The target is a phosphoribosyltransferase domain-containing protein from Strongyloidea, possibly a single domain of it.

Target sequence: MAHRRVLLLYPVVSTGTTVLKAISALMDSKVEEENIYLTTLFITPHSIKTICKKFPRVTVITSDVTTGVPYSFAMKYFGTD

Starting antibody Fv, with each chain numbered sequentially: VH: EVQLVESGGGLIQPGGSLRLSCAASGLTVSDYSMSWVRQAPGKGLEWVSVILGSGRTYYADSVKGRFTISRDNSKNTLYLQMNSLRAEDTAVYYCARLSIYESSWGQGTLVTVSS VL: DIQMTQSPSSLSASVGDRVTITCQASQDDNLFINWYQQKPGKAPKLLIYDTSTLHTGVPSRFSGSGSGTDFTFTISSLQPEDIATYYCQQYDPYSSTFGQGTRLEIK

Computed backbone of the complex, before any changes:
């Protein structure tokens, strides 16, 4: 029985590729999908769709769903990942 | 160094049962997802089952309801209970740790289901 | 429930040849694609993971590429020790799917 809850912190999620890999690695290490919480500041609609299709039991918590992350903000603090 | 050693294979008649064992060293079976993968003679690899580190289990449709994956954490051992065996279950059975970055495999154990 | 279609099923080539093997997935679901080498009587060995990343100790003549549903495995200059069967694998935490394999022989 899984009892760990895990908070994944990714301030900016553009393509979702890094997040998909992180979720897969956690599930290899005893973490149940439904106990994974992805927390972001900015996430693209594409990334939400991709993540939720592959891992429908992951909870996504975000400040903003946007088609574009401000370039200067992303490059200065988080990169364009 | 990770080592996985399968045992329990043999000759069995259709409808029979066998339990395969996979003794692990160099990894703790309860910490990772562990899989069984089989290969019929002269054929390709077929994924059979997984037990996640959390303990949740999943099966290929071809074995669902007949096979049960389990583990004994005190013995660091993975099991595959195979019931209602059929000729098409004849294969070498591998114990494996499969992840997005790594794989570790045992040497395999042969199960032959024949009249 | 992703199907992986690998081609060709067998291949014969000379030492030094460039060898290419392909896999096609039935769906594009942001796939994790690995490539394995299996020699007779041995367990599969991971060569490439995540489409194109060489696993530790794997010679640089091996490479992988692809995206979407189409993935390619290449040996740039075939060596005698590369005689084996090669498999693509779509990895998923709940399951995995293997291609049917490509048997590679030296002429």
């Amino acid at each position: 029985m899984a009892h760990r809850r895990v908070l994944l912190l990714y301030p900016v999620v553009s393509t979702g590729t890094t997040v998909l890999k992180a979720i897969s690695a956690l599930m290899d290490s005893k973490v149940e999908e439904e106990n994974i919480y992805l927390t972001t500041l900015f996430i693209t609609p594409h990334s939400i769709k991709t993540i939720c299709k592959k891992f429908p039991r992951v909870t996504v918590i975000t400040s903003d769903v946007t088609t574009g992350v401000p370039y200067s903000f992303a490059m200065k603090y988080f990169g364009t990942d | 160094e990770v080592q996985l050693v399968e045992s329990g294979g043999g000759l069995i008649q259709p409808g029979g049962s066998l339990r395969l064992s996979c003794a692990a060293s160099g990894l703790t079976v309860s910490d990772y997802s562990m899989s069984w993968v089989r290969q019929a003679p002269g054929k390709g690899l077929e994924w059979v089952s997984v037990i996640l580190g959390s303990g949740r289990t999943y099966y290929a449709d071809s074995v669902k309801g007949r096979f049960t994956i389990s583990r004994d954490n005190s013995k660091n051992t993975l099991y595959l209970q195979m019931n209602s065996l059929r000729a098409e279950d004849t294969a070498v059975y591998y114990c494996a740790r499969l992840s997005i970055y790594e794989s570790s495999w045992g040497q395999g154990t042969l199960v032959t289901v024949s009249s | 429930d992703i199907q992986m279609t690998q081609s060709p099923s067998s291949l014969s080539a000379s030492v030094g040849d460039r060898v290419t093997i392909t896999c096609q997935a039935s769906q594009d679901d942001n796939l994790f694609i690995n490539w394995y080498q299996q020699k007779p009587g041995k367990a599969p060995k991971l060569l490439i993971y995540d489409t194109s990343t060489l696993h530790t100790g794997v010679p640089s003549r091996f490479s992988g590429s692809g995206s979407g549903t189409d993935f390619t495995f290449t040996i740039s200059s075939l060596q005698p020790e590369d005689i084996a069967t090669y498999y693509c694998q779509q990895y998923d935490p709940y399951s995995s799917t293997f291609g049917q394999g490509t048997r590679l022989e030296i002429k």

All structures here came from models, and the effects on binding were predicted from them rather than measured.

The first step, H:G53W + L:P93N, left predicted binding unchanged. (H: and L: mark the antibody's heavy and light chains; unprefixed residues are the target's.) In CDR-H2, H:Trp53 lay against the Lys30–Glu32 loop, which glycine had only grazed. In CDR-L3, L:Asn93 added hydrogen bonds to Ser24 and Asp28 but gave up proline's contact with Phe55. Gains and losses may have cancelled, and the starting design remained the baseline.

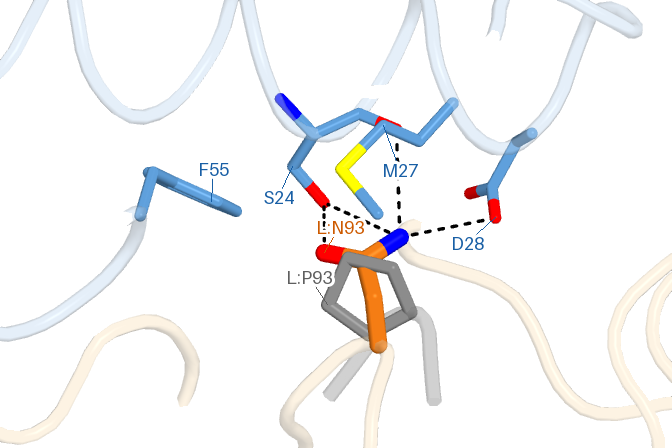
L:P93N beside Ser24, Met27, Asp28 and Phe55, with the old side chain gray, the new one orange and target residues blue. These views use one predicted model apiece and draw its polar contacts as dashes; the discussion ignores those that don't recur across predictions.

With H:S54M + H:R56K, predicted affinity held level. H:Met54 still touched Glu32 but lost serine's hydrogen bond to it and the contact with Lys30. H:Lys56 preserved the salt bridges to Glu32 and Glu34, suggesting that either positive side chain suits this acidic patch. Neither edit was kept.

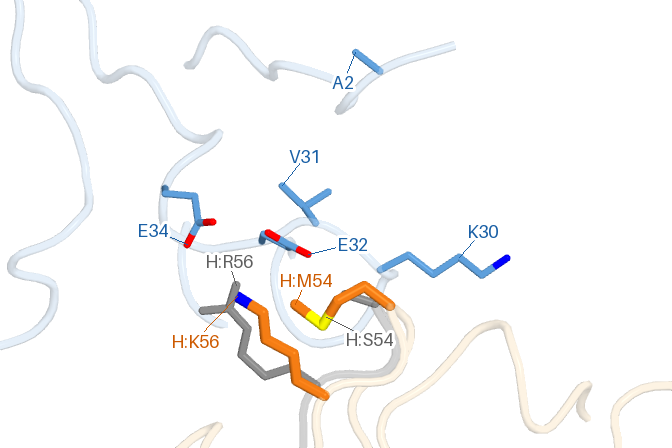
H:S54M + H:R56K near Lys30, Glu32 and Glu34.

H:I100L ranked about the same as the baseline and was set aside. This CDR-H3 residue rested on Lys21 and Ser24 of a target helix before and after, as might be expected of two hydrophobic isomers.

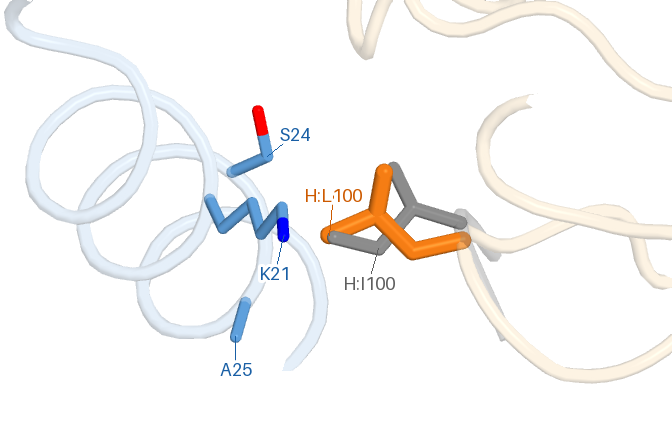
H:I100L next to Lys21, Ser24 and Ala25.

L:F32W raised predicted affinity and became the baseline. In CDR-L1, phenylalanine had packed against Leu20, Lys21 and Lys54; tryptophan kept these and also reached Ser24 and Phe55. Lysine's long hydrocarbon stem makes a good surface for an aromatic ring, and the larger indole probably filled the space between these helical segments more completely.

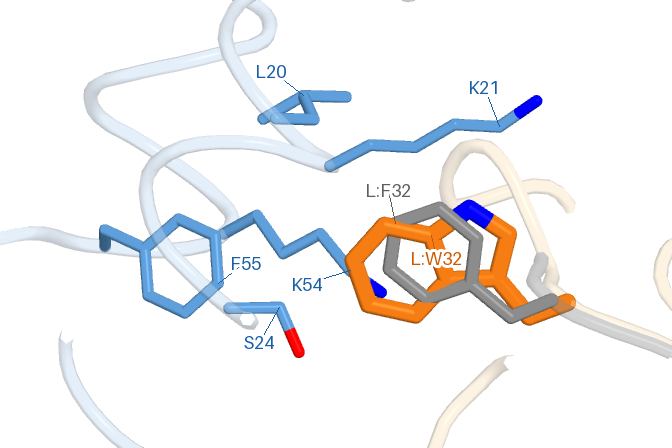
L:F32W among Leu20, Lys21, Ser24, Lys54 and Phe55.

Next came H:I100L + L:Y94R, which was expected to be a stronger binder, and both edits were carried forward. In CDR-L3, L:Tyr94 had touched Met27 and hydrogen-bonded to Glu33 and Arg57. Arginine formed a salt bridge with Glu33, bonded to the Lys54 backbone and laid its stem along Met27 and Phe55. H:Leu100 touched Ser24 as well as Lys21. Since leucine alone had made no difference earlier, arginine was the likelier contributor.

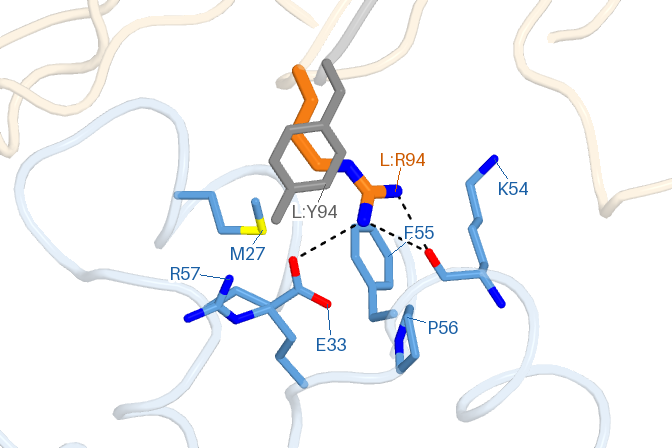
L:Y94R with Met27, Glu33, Lys54, Phe55 and Arg57.

For H:L100Y + L:R94I, predicted affinity fell sharply. The complex could not be placed with confidence, so there were no new contacts to interpret. Isoleucine cannot reproduce arginine's salt bridge, and tyrosine may have crowded the helix at Lys21 and Ser24, but the two effects could not be separated. The pair was discarded.

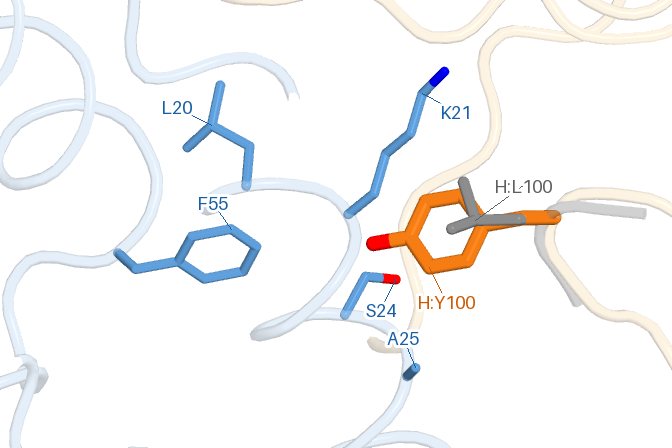
H:L100Y laid onto the earlier design's pose, near Leu20, Lys21, Ser24 and Ala25.

H:S33G + L:T53S improved predicted binding, giving a new baseline. In CDR-H1, glycine lost the hydrogen bonds made by serine's hydroxyl but held Asp28 through its backbone. Neighbouring H:Tyr32 settled onto Asp28 and Ser29, and H:Gly53 gained a backbone hydrogen bond with Asp28. Removing the side chain may have let the heavy-chain loops approach more closely. L:Thr53 and L:Ser53, in CDR-L2, both lacked steady target contact, although an indirect contribution remained possible.

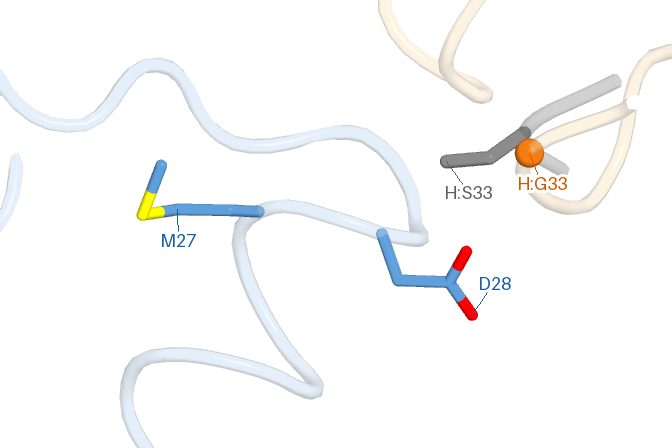
H:S33G facing Met27 and Asp28.

L:R94T was computed to be unfavorable and was dropped. The short threonine only brushed Met27, forfeiting the Glu33 salt bridge, the bond to the Lys54 backbone and the packing on Phe55. The L:Asp92 salt bridge to Lys54 and the H:Tyr32 contacts went too. This single edit suggested that arginine's reach and charge helped steady the wider interface.

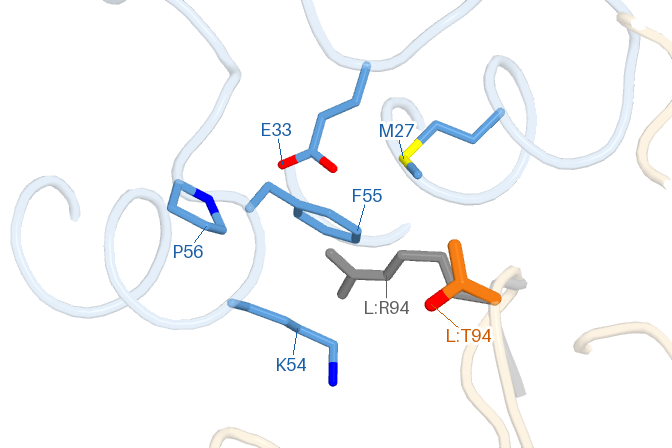
L:R94T near Met27, Glu33, Lys54 and Phe55.

The variant H:D31G + H:G33Y ranked far lower, so the baseline stood. Position H:31 was marginal to the interface with either residue. H:Tyr33 packed against Met27 and Asp28, but the backbone-to-backbone bonds from H:33 and H:53 to Asp28 vanished, as did the H:Tyr32 packing. H:Glu102 also ended up near the like-charged Asp28. The ring plausibly disrupted the close fit, though it was not tested alone.

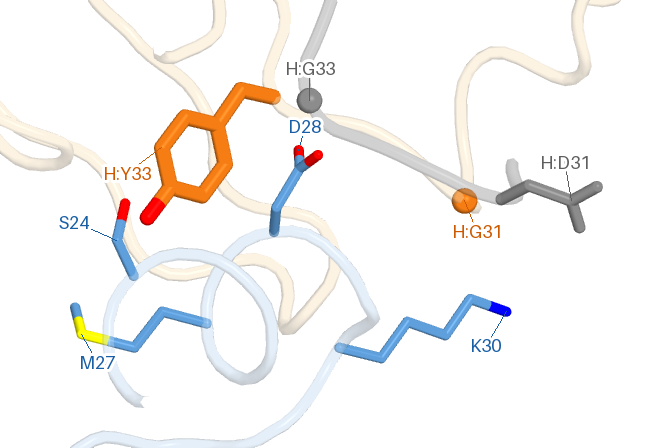
H:D31G + H:G33Y around Ser24, Met27, Asp28 and Lys30.

After H:Y32F, predicted binding was essentially the same. Phenylalanine covered Asp28 and Ser29 just as tyrosine had, implying that the hydroxyl contributed little. Tyrosine stayed.

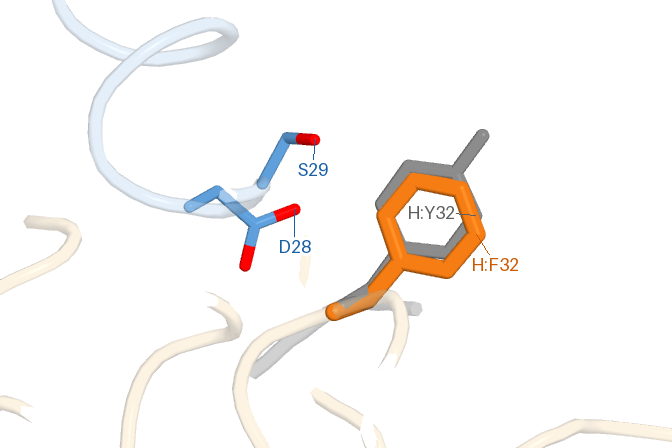
H:Y32F against Asp28 and Ser29.

L:W32F + L:R94Y was expected to be a weaker binder and was not adopted. Both positions had returned to their starting residues. L:Phe32 reached only Leu20 and Lys21, losing Ser24, Lys54 and Phe55. L:Tyr94 retained Phe55 and the bond to the Lys54 backbone, but not Met27 or the Glu33 salt bridge. Fresh contacts elsewhere, including some with Lys53, apparently did not compensate.

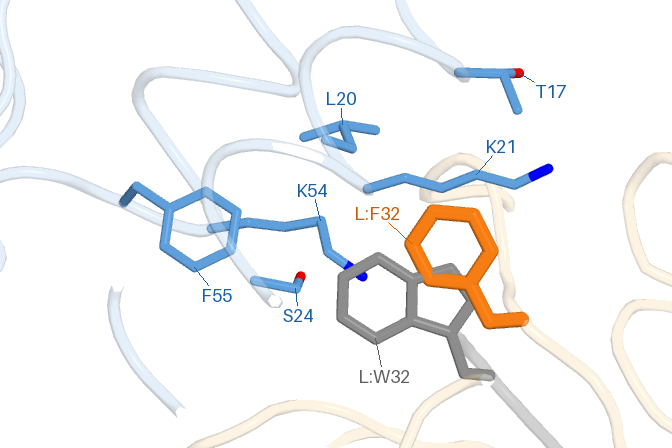
L:W32F beside Leu20, Lys21, Ser24, Lys54 and Phe55.

L:D50A reduced predicted binding, and aspartate was retained. This CDR-L2 residue had formed a salt bridge with Lys21, whereas alanine made no lasting contact; L:Trp32 also slipped off Phe55. Pairing the charged tip of Lys21 probably complemented the hydrophobic packing along its stem.

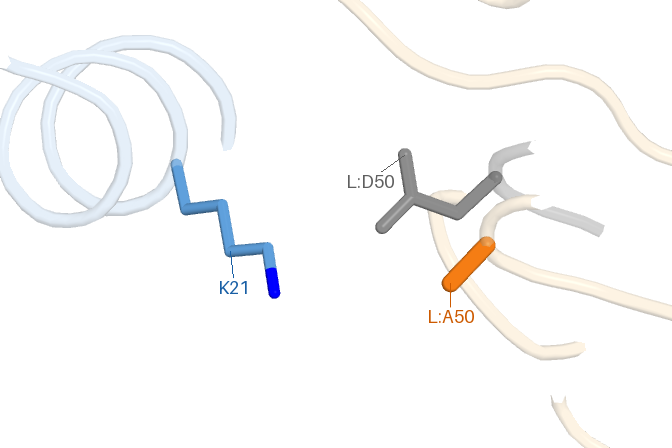
L:D50A opposite Lys21.

H:Y32W made no appreciable difference to predicted affinity and was not kept. Tryptophan stayed on Ser29 but no longer packed against Asp28. Unlike L:32, this position seemed to gain nothing from a bigger ring.

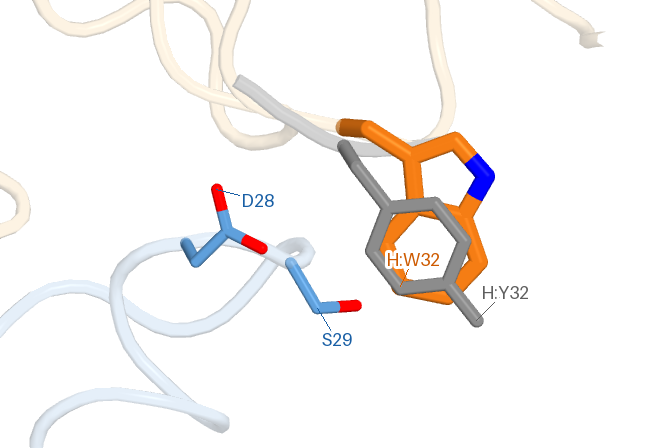
H:Y32W by Asp28 and Ser29.

L:D29W + L:N30L ranked alongside the baseline, which stayed in place. In CDR-L1, L:Trp29 traded aspartate's salt bridge with Lys53 for packing on Lys53 and Lys54. L:Leu30 lost asparagine's contacts with Leu20 and Thr50, and both positions lost their backbone bonds to Lys54. L:Arg94 also sat near the like charges of Lys54 and Arg57. The new packing may have offset these costs, but the contacts did not clearly explain the tie.

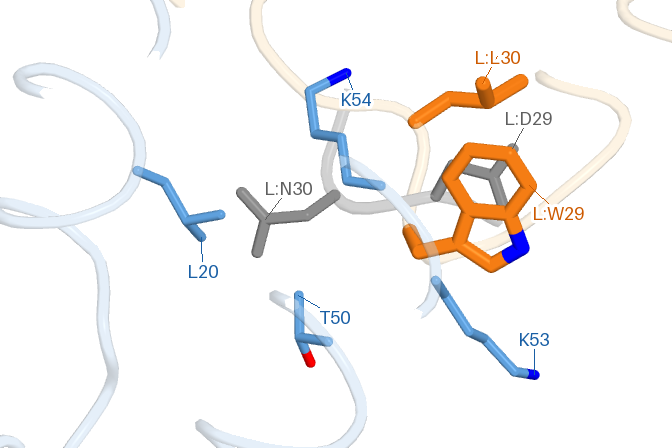
L:D29W + L:N30L near Leu20, Thr50, Lys53 and Lys54.

H:Y32K + L:D92Q was computed to be unfavorable, and neither edit was taken forward. H:Lys32 hardly reached Asp28 or Ser29 and formed no salt bridge in exchange for the lost ring. In CDR-L3, neutral L:Gln92 gave up aspartate's salt bridge to Lys54, and L:Arg94 lost contact with Phe55. Either edit, or both, could have been responsible.

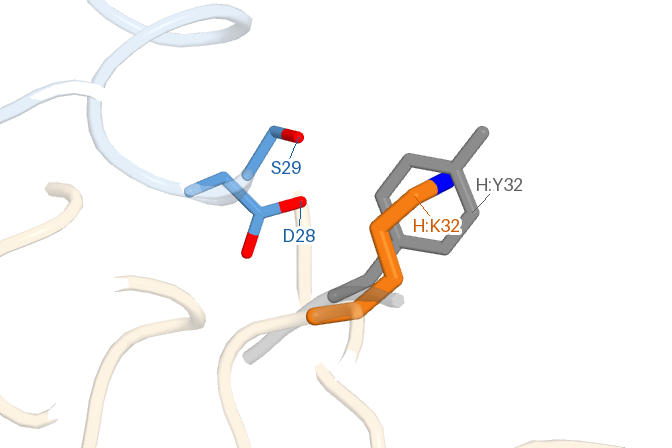
H:Y32K beside Asp28 and Ser29.

The best design overall carried H:S33G + H:I100L + L:F32W + L:T53S + L:Y94R. It ranked far higher than the starting antibody, and its interface was predicted with confidence.

Final sequence: VH: EVQLVESGGGLIQPGGSLRLSCAASGLTVSDYGMSWVRQAPGKGLEWVSVILGSGRTYYADSVKGRFTISRDNSKNTLYLQMNSLRAEDTAVYYCARLSLYESSWGQGTLVTVSS VL: DIQMTQSPSSLSASVGDRVTITCQASQDDNLWINWYQQKPGKAPKLLIYDTSSLHTGVPSRFSGSGSGTDFTFTISSLQPEDIATYYCQQYDPRSSTFGQGTRLEIK

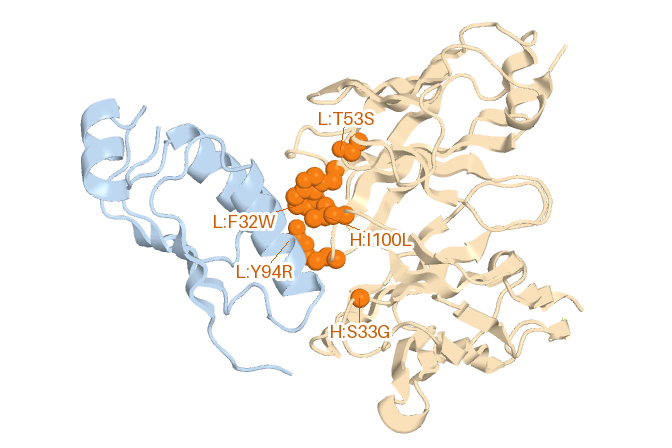
The whole final complex, with the target pale blue, the binder pale orange and side chains that differ from the start as orange spheres.

For this target, the predictions favor a large aromatic residue at L:32, with tryptophan spanning Leu20, Lys21, Ser24, Lys54 and Phe55. At L:94 they favor arginine, long enough to pack on Met27 and Phe55 while pairing with Glu33. Around these, the preferred design matches charges: L:Asp50 with Lys21, L:Asp92 with Lys54, and arginine or lysine at H:56 with Glu32 and Glu34. H:Arg97 also pairs with Asp28, though it was never varied.

Near Asp28 and Ser29, the models favor close backbone contact, with glycine at H:33 and an aromatic ring at H:32, where tyrosine, phenylalanine and tryptophan ranked alike. Leucine or isoleucine suits H:100 against Lys21. The clearest things to avoid are a short, uncharged residue at L:94, a smaller ring at L:32 and loss of the acid at L:50. Tyrosine at H:33 or H:100, lysine at H:32 and glutamine at L:92 also warrant caution, although each was tested only alongside another edit.